# Reading a Nanobody Interface, Mutant by Mutant

Our starting design is a nanobody that sits against helices and a neighbouring loop of its target, a cyclic-phosphate processing Receiver domain-containing protein.

Target sequence: MIMGYQLFLDDIRYPSKYYSTEMVLCRSYDEAVKYVEEHGIPEFISFDHDLGDTSDNEKTGYSFAKFLIDYMIDNGISTEFKYNIHSSNPVGADNIDSYLKAGFKYLRENM

Starting nanobody: QVQLVESGGGLVQAGGSLRLSCAASRSGVYFLAVGWYRQAPGKQRELVADILNDGSTEYADSVKGRFTIARDNAKNTAYLQMNSLKPEDTAVYYCNAVLTDGEVELLWGQGTQVTVSS

Structure prediction before any mutation:
Amino acid sequence: MIMGYQLFLDDIRYPSKYYSTEMVLCRSYDEAVKYVEEHGIPEFISFDHDLGDTSDNEKTGYSFAKFLIDYMIDNGISTEFKYNIHSSNPVGADNIDSYLKAGFKYLRENM
Amino acid sequence: QVQLVESGGGLVQAGGSLRLSCAASRSGVYFLAVGWYRQAPGKQRELVADILNDGSTEYADSVKGRFTIARDNAKNTAYLQMNSLKPEDTAVYYCNAVLTDGEVELLWGQGTQVTVSS
Repeated sequence: MIMGYQLFLDDIRYPSKYYSTEMVLCRSYDEAVKYVEEHGIPEFISFDHDLGDTSDNEKTGYSFAKFLIDYMIDNGISTEFKYNIHSSNPVGADNIDSYLKAGFKYLRENM
Repeated sequence: QVQLVESGGGLVQAGGSLRLSCAASRSGVYFLAVGWYRQAPGKQRELVADILNDGSTEYADSVKGRFTIARDNAKNTAYLQMNSLKPEDTAVYYCNAVLTDGEVELLWGQGTQVTVSS
């Protein structure tokens, strides 16, 4: 089991462009979900919004933010992770930020 | 303060339709996101459908093509149209929303039973 880690979610870019620390790179929603299910909630996440999913059920960085809050609620985890949003999509970035803030408030108040 | 008011559940035969509604209990709030989760006995809660303030939607694979989520911002209400219902859709359906009136808050509804008989 990995003791604390940092996750970078982006379908194209590399964490070294933004961070000097070593990070786990996930190229898709599915890859990131599997990693969290296997290793737990990271200490830090850098989100992109647009993940290049061309399916008719598109998954984005917002989808992953929702998964993380659901996972924390379902597993009784109240320790908040730190995050940044490195997306160039300002609407997507605002939605991720708002969802995580609301989710963390819920966890503090109900867990 | 604000509560989510749910309606529209019940008993229906397989192949039938139901429409769920979820409304904020007070004016002056705005849905940033609203949707439904469901939980059947002995199973984990799962996302069914979600709609964002920009109109983008997400669906569980098991309901895509049969369920449609929509929002009416003027009424602060979301709707889940459930068509071609199957016994596997039997569950308690919970409205879940992120609301804002300057500060964001995540809320859950009390849940509504949907039972699909064969």

Residues are numbered sequentially along each chain, without an antibody numbering scheme. All structures and binding effects here are computed, and would need experiments to confirm them.

One side of the interface is largely polar. In the binder's CDR2, Asp50 and Glu58 form salt bridges with target Lys66, while Leu52 rests against target Tyr62. From the framework, Tyr37 and Arg45 engage target Asp70. The other side is more hydrophobic: binder Val98, Val104 and Leu106 in CDR3, with framework Trp108, cover the target helix bearing Tyr99, Ala102 and Tyr106.

Every mutation is in the binder. Each mutant is made from, and compared with, the best design so far, which we call the baseline.

## CDR2, CDR3 and the target helices

Problem: True or false: L52F/D54Q makes the nanobody a weaker predicted binder.

Solution: True, it is predicted to be far weaker. In the baseline, Leu52 lies against target Tyr62, and Asp54 grazes target Val91 and Asn95. The mutant cannot be placed reliably on the target. A phenyl ring may crowd the tyrosine, but we cannot separate the two mutations.

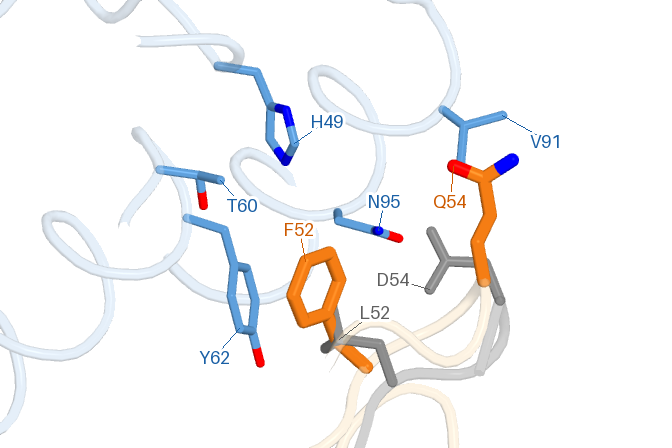
L52F/D54Q near target His49, Thr60, Tyr62, Val91 and Asn95, with old side chains gray, new ones orange and target residues blue. In every panel, a dashed line is a polar contact in that particular model; some don't hold up in repeat predictions, and the text doesn't count them.

Problem: Does L106I favour binding or disfavour it?

Solution: It disfavours it, by prediction. Binder Leu106 nestles against target Ala102 and Tyr106, and with isoleucine the binding geometry becomes uncertain. The two side chains are isomers, so shape is the likely issue: isoleucine branches right beside the backbone.

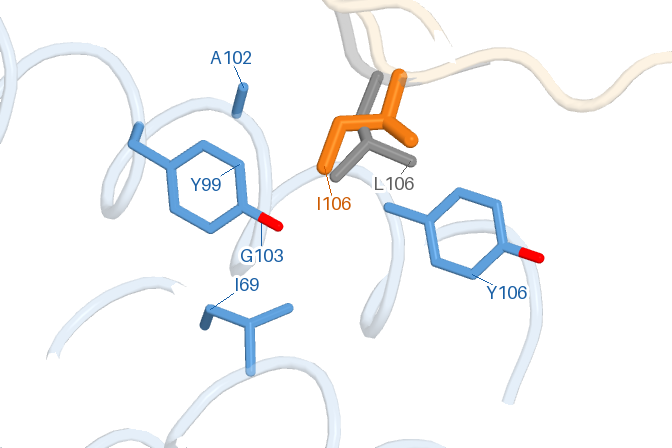
L106I among target Ile69, Tyr99, Ala102, Gly103 and Tyr106.

Problem: Is the Y59G mutant predicted to be the better binder here?

Solution: No, it is predicted to be comparable, and the baseline stays. Binder Tyr59 hydrogen-bonds to target Asn57 through its backbone. Glycine keeps that bond, which probably explains why the ring is hardly missed.

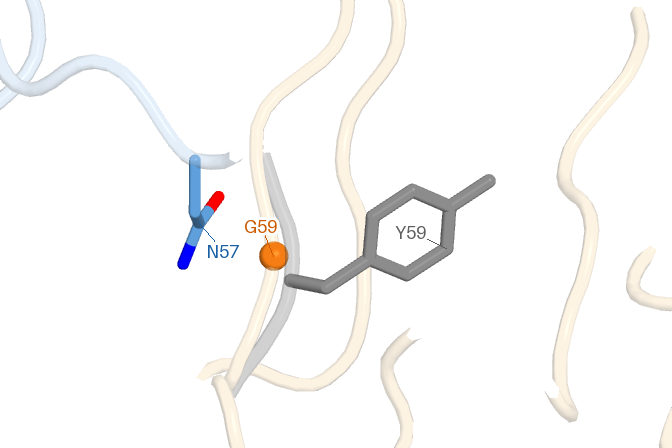
Y59G beside target Asn57.

Problem: If the baseline acquires N96L, which way would predicted binding move?

Solution: Downward, most likely. Binder Asn96 only brushes target Tyr99, yet the mutant has no dependable placement. So faint a contact does not explain the loss.

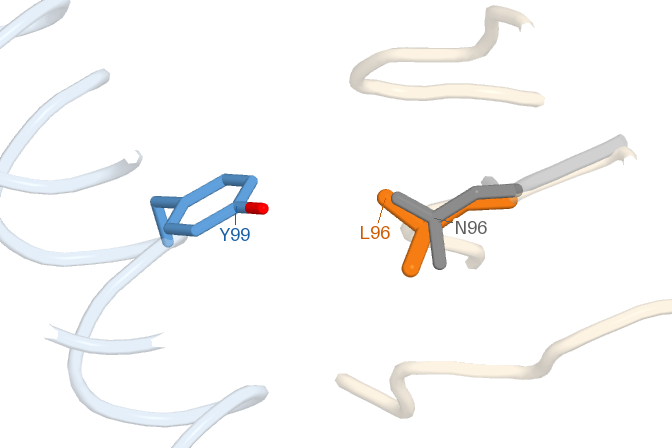
N96L beside target Tyr99.

Problem: True or false: L52V/E58M/L106P weakens predicted binding.

Solution: True, and by a wide margin. In the baseline, Leu52 meets target Tyr62, and Leu106 meets target Ala102 and Tyr106. Binder Glu58 pairs with target Lys59 and Lys66 and hydrogen-bonds to target Ser63. No trustworthy complex emerges for the mutant, and the shorter valine, the lost charge or the rigid proline could each contribute.

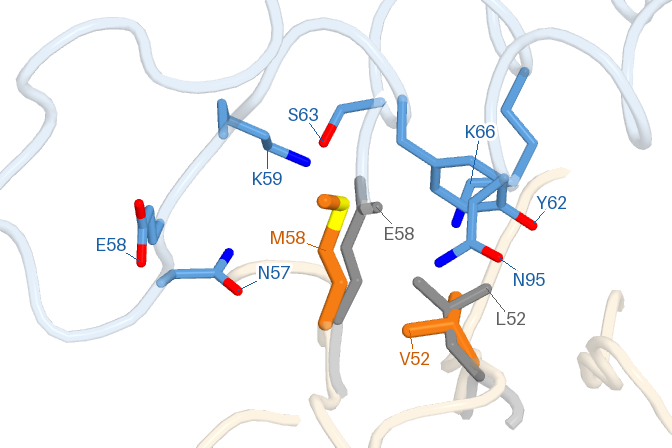
L52V/E58M laid onto the earlier design's pose, near target Asn57, Glu58, Lys59, Tyr62, Ser63, Lys66 and Asn95.

Problem: Does V98L favour binding or disfavour it?

Solution: It is predicted to disfavour it strongly. Binder Val98 fits against target Tyr99 and Ala102, whereas the leucine mutant finds no clear seat. The space is probably too snug for an extra carbon.

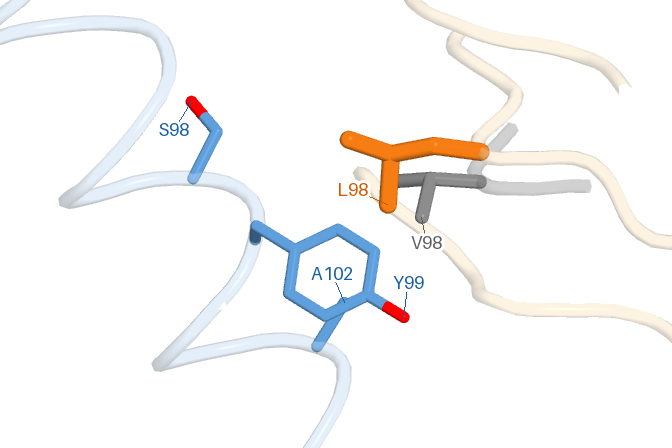
V98L facing target Ser98, Tyr99 and Ala102.

Problem: Is the N53Q mutant predicted to be the better binder?

Solution: No, it is predicted to be worse, so the starting design remains our baseline. Binder Asn53 just reaches target Asn95, and the mutant's position on the target is unresolved. Glutamine offers the same amide on a longer arm, so length may matter, though the contacts tell us little.

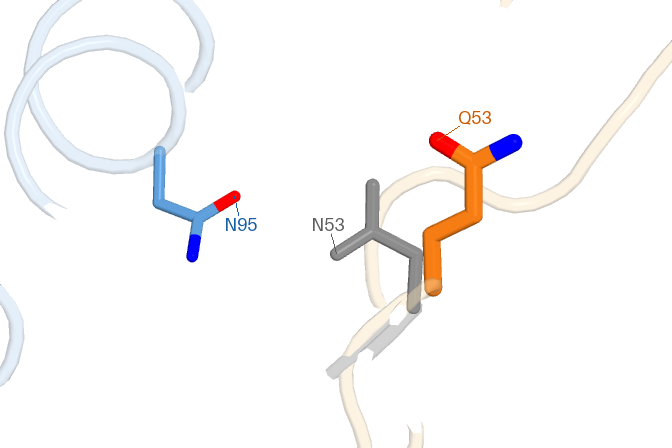
N53Q beside target Asn95.

## The charged rim and the contacts within it

Problem: Suppose the baseline acquires S56R/V104L. Which way would predicted binding move?

Solution: Upward, most likely, and this mutant becomes the baseline. Binder Ser56 has no steady partner, whereas Arg56 forms a salt bridge with target Glu58. Binder Val104 touches target Lys101 and Ala102, while the leucine lies against target Ser98 and Ala102. Binder Glu103 and Glu105 also gain salt bridges to target Lys105, suggesting that CDR3 settles differently. Neither mutation can claim the credit from this comparison alone.

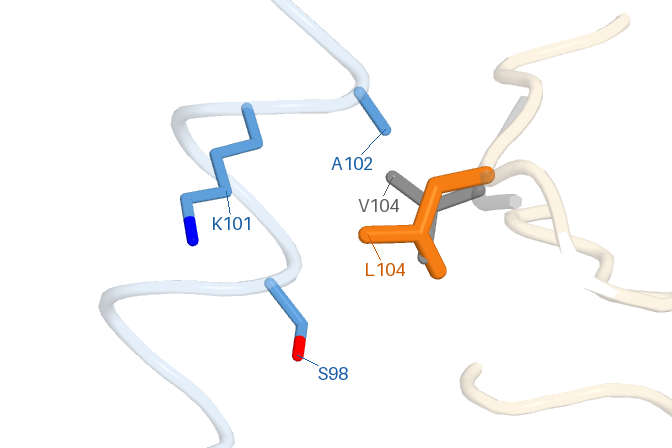
V104L facing target Ser98, Lys101 and Ala102.

Problem: True or false: E105G makes the nanobody a weaker predicted binder.

Solution: True, predicted binding falls sharply. Binder Glu105 pairs with target Lys105 but also sits near the like charge of target Glu109. With glycine, no reliable arrangement is found. The salt bridge need not be the reason, since glycine also frees the backbone and may unsettle CDR3 right beside Leu106.

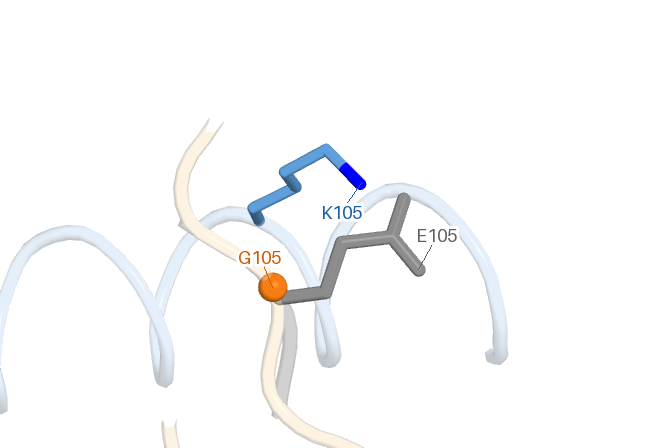
E105G beside target Lys105.

Problem: Does D50E/R56P favour binding or disfavour it?

Solution: It disfavours it in the model. Binder Glu50 keeps the aspartate's hydrogen bond to target Tyr62 and salt bridge to target Lys66, and now also presses against that tyrosine. Binder Pro56 loses the bridge to target Glu58, and binder Leu52 loses a contact with target Asn95. Either the proline or the longer acid may shift CDR2.

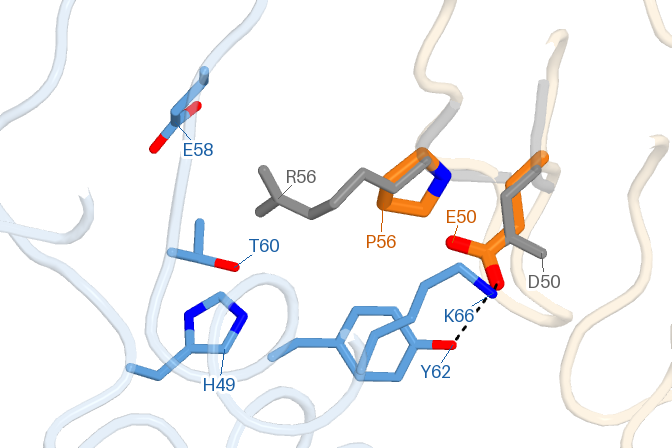
D50E/R56P near target His49, Glu58, Thr60, Tyr62 and Lys66.

Problem: Is the single mutant L106P predicted to be the better binder?

Solution: No, it is predicted to be far worse. Leucine's fit against target Ala102 and Tyr106 gives way to an ill-defined complex. Proline has less reach, restricts the backbone and lacks an amide hydrogen, any of which could matter.

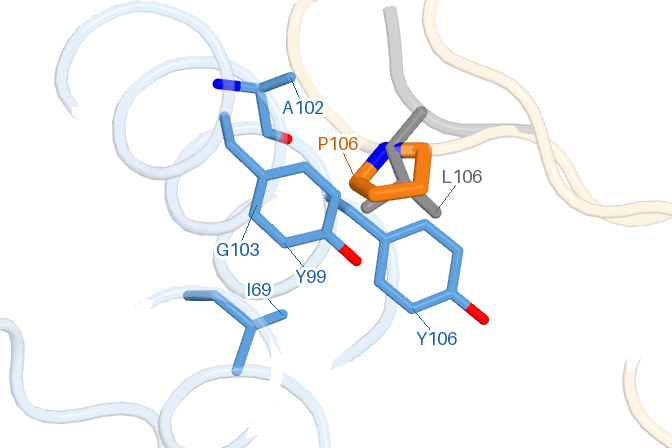
L106P laid onto the earlier design's pose, among target Ile69, Tyr99, Ala102, Gly103 and Tyr106.

Problem: If the baseline takes on D50L/E103D/L106N, where would predicted binding go?

Solution: Steeply downward, most likely. Binder Asp50 gives up the carboxylate that engages target Tyr62 and Lys66, the acid facing target Lys105 gets shorter, and a polar amide replaces the leucine against target Ala102 and Tyr106. The mutant cannot be positioned with confidence. Mismatched polarity is a plausible cause, though no single mutation is isolated.

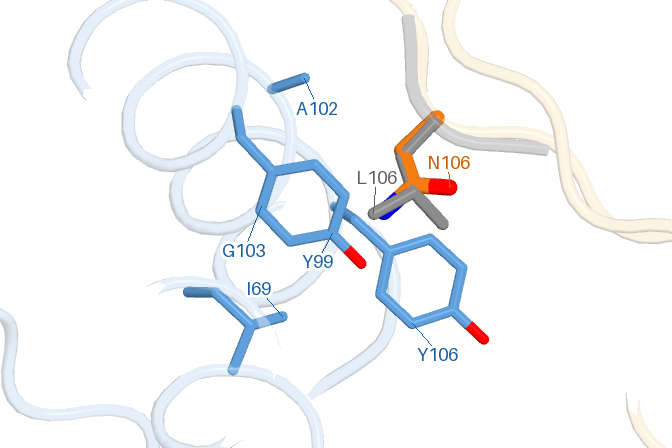
L106N laid onto the earlier design's pose, among target Ile69, Tyr99, Ala102, Gly103 and Tyr106.

Problem: True or false: D50Y/N53P/D54N weakens predicted binding.

Solution: True, and severely. In the baseline, Asp50 pairs with target Lys66, Asn53 skims target Asn95, and Asp54 leans on target Val91. The mutant yields no convincing complex. Removing two negative charges while adding a bulky ring and a proline may disturb CDR2 in several ways at once.

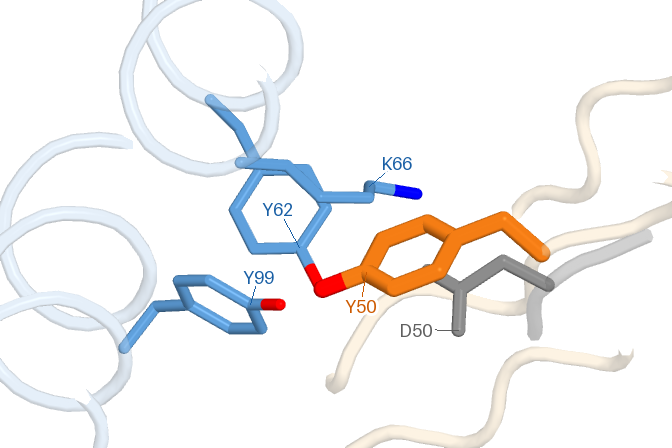
D50Y laid onto the earlier design's pose, near target Tyr62, Lys66 and Tyr99.

## The target's Asn57 loop and Ala102 helix

Problem: Does Y59W favour binding or disfavour it?

Solution: It is predicted to favour it, and Trp59 joins the baseline. The backbone hydrogen bond to target Asn57 persists, and the residue now also lies against target Asp56 and Asn57. The broad indole probably covers surface that tyrosine leaves unused. The neighbours adjust too: binder Lys64 trades its backbone bond and packing with target Asp56 for a salt bridge, binder Glu58 settles against target Ser63, and binder Asp61 loses a hydrogen bond to target Asn57.

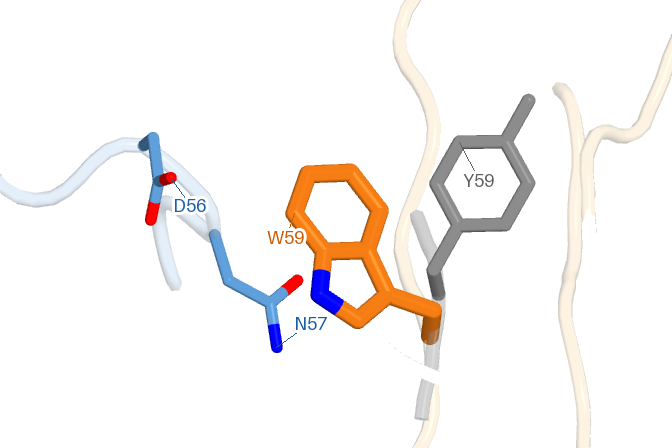
Y59W beside target Asp56 and Asn57.

Problem: Is the L106M mutant predicted to be the better binder?

Solution: Yes, it is predicted to be better, and we carry it forward. Binder Met106 keeps leucine's contacts with target Ala102 and Tyr106 and adds target Ile69, Tyr99 and Gly103. Binder Leu104 gains a backbone hydrogen bond to target Lys105. A flexible, unbranched chain seems to enter a recess that leucine only partly fills and that isoleucine and proline fit poorly.

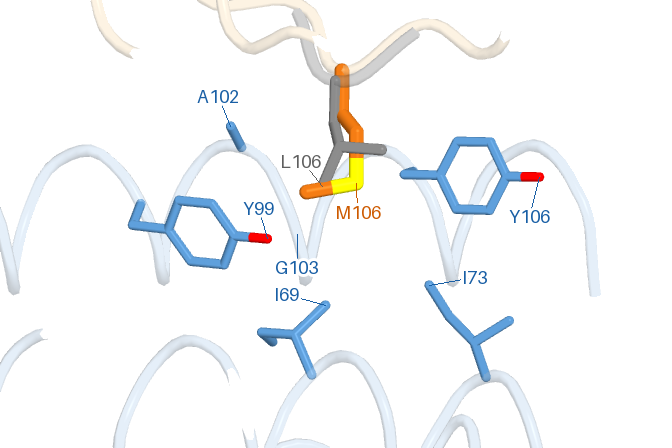
L106M among target Ile69, Ile73, Tyr99, Ala102, Gly103 and Tyr106.

Problem: Imagine the baseline acquires L32I/E103Q/E105V. Which way would predicted binding move?

Solution: Upward, most likely, and all three enter the baseline. In CDR1, Ile32 keeps leucine's light touch on target Ser98 and brushes target Asn95. Both salt bridges to target Lys105 disappear, leaving binder Gln103 grazing that lysine and Val105 grazing target Ala102.

These contacts do not readily explain a gain. Less repulsion from target Glu109 may help, and valine, unlike glycine, should keep the backbone restrained. We cannot apportion the credit, but the two bridges appear dispensable in this combination.

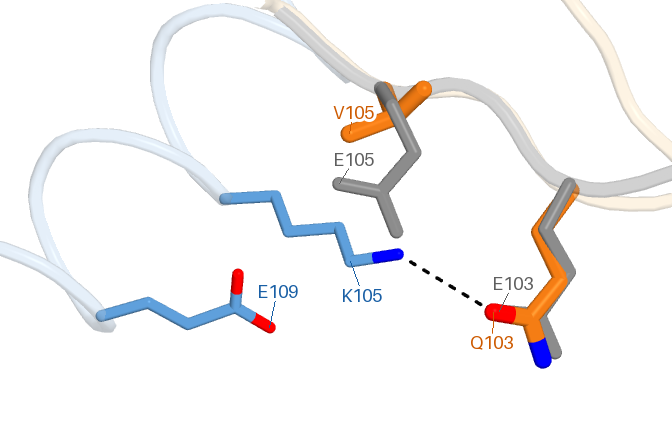
E103Q/E105V near target Lys105 and Glu109.

## The tip of CDR2

Problem: True or false: D54L makes the nanobody a weaker predicted binder.

Solution: True, it is predicted to be much weaker. Binder Asp54 only skims target Val91 and Asn95, whereas leucine rests against that valine. Binder Arg56 gains a hydrogen bond to the backbone of target Glu58, while binder Leu52 loses contact with target Asn95. This exchange hardly accounts for so large a drop. Perhaps aspartate supports the shape of the loop.

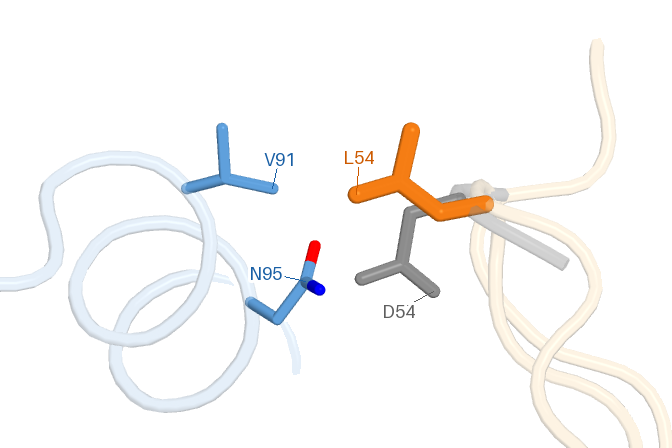
D54L near target Val91 and Asn95.

Problem: Does N53K favour binding or disfavour it?

Solution: It is computed to disfavour it. In this baseline, Asn53 hydrogen-bonds to target Asn95, and lysine swaps that bond for a salt bridge with target Asp94. As with glutamine, a longer side chain seems to suit this position less well, even with an opposite charge in reach.

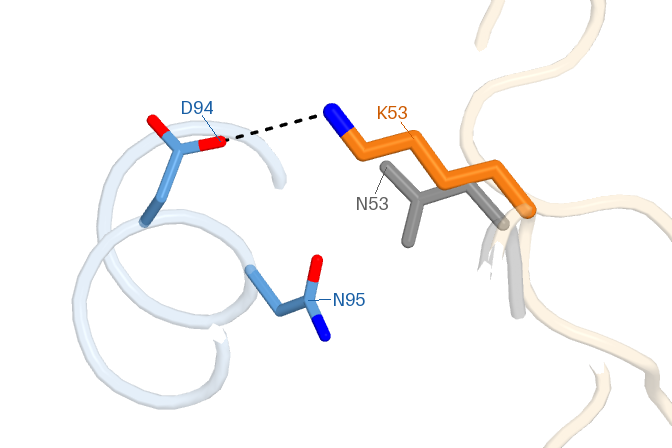
N53K near target Asp94 and Asn95.

Problem: Is the R56L mutant predicted to be the better binder?

Solution: No, it is predicted to be about the same, so Arg56 stays. Leucine loses the salt bridge to target Glu58 and makes only glancing contact with target Glu58 and Thr60. The bridge apparently adds little, perhaps because water competes for both charges.

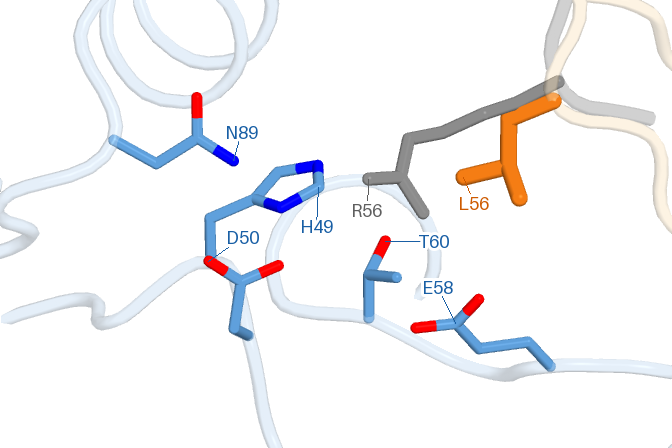
R56L near target His49, Asp50, Glu58, Thr60 and Asn89.

## The whole interface

The best design overall carries L32I/S56R/Y59W/E103Q/V104L/E105V/L106M. It is predicted to bind far better than the start, and its interface is modelled with confidence.

Final nanobody: QVQLVESGGGLVQAGGSLRLSCAASRSGVYFIAVGWYRQAPGKQRELVADILNDGRTEWADSVKGRFTIARDNAKNTAYLQMNSLKPEDTAVYYCNAVLTDGQLVMLWGQGTQVTVSS

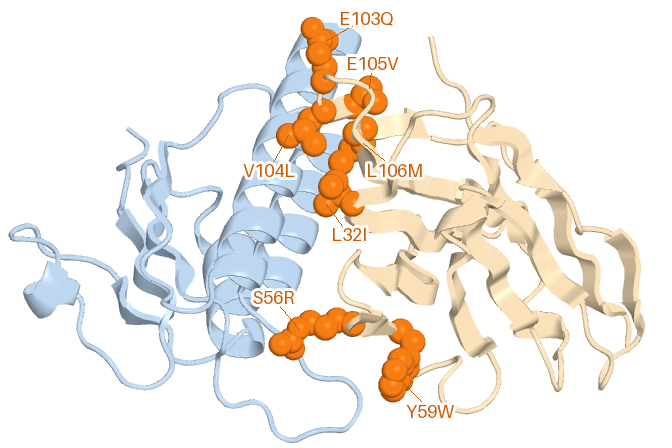
The whole final complex, with the target pale blue, the binder pale orange and the side chains that differ from the start as orange spheres.

So what does this target want? Against its Ala102 helix, the predictions favour hydrophobic binder residues of the right shape: a compact valine at 98 and a flexible methionine at 106, flanked by Leu104 and Trp108. Neutral residues can serve at binder positions 103 and 105, at least alongside Ile32.

On the polar side, the favoured design keeps binder Asp50 and Glu58 facing the target's lysines, Leu52 against target Tyr62, and framework Tyr37 and Arg45 meeting target Asp70 and Asp74, although none of these is varied alone. The predictions prefer a broad tryptophan at binder position 59 and short, polar Asn53 and Asp54 at the tip of CDR2, while position 56 accepts arginine or leucine.

They argue against isoleucine or proline at binder position 106, glycine at 105, longer side chains at 53, and leucine at 54, 96 or 98. On this surface, a well-fitting side chain appears to be worth more than an extra salt bridge at the rim.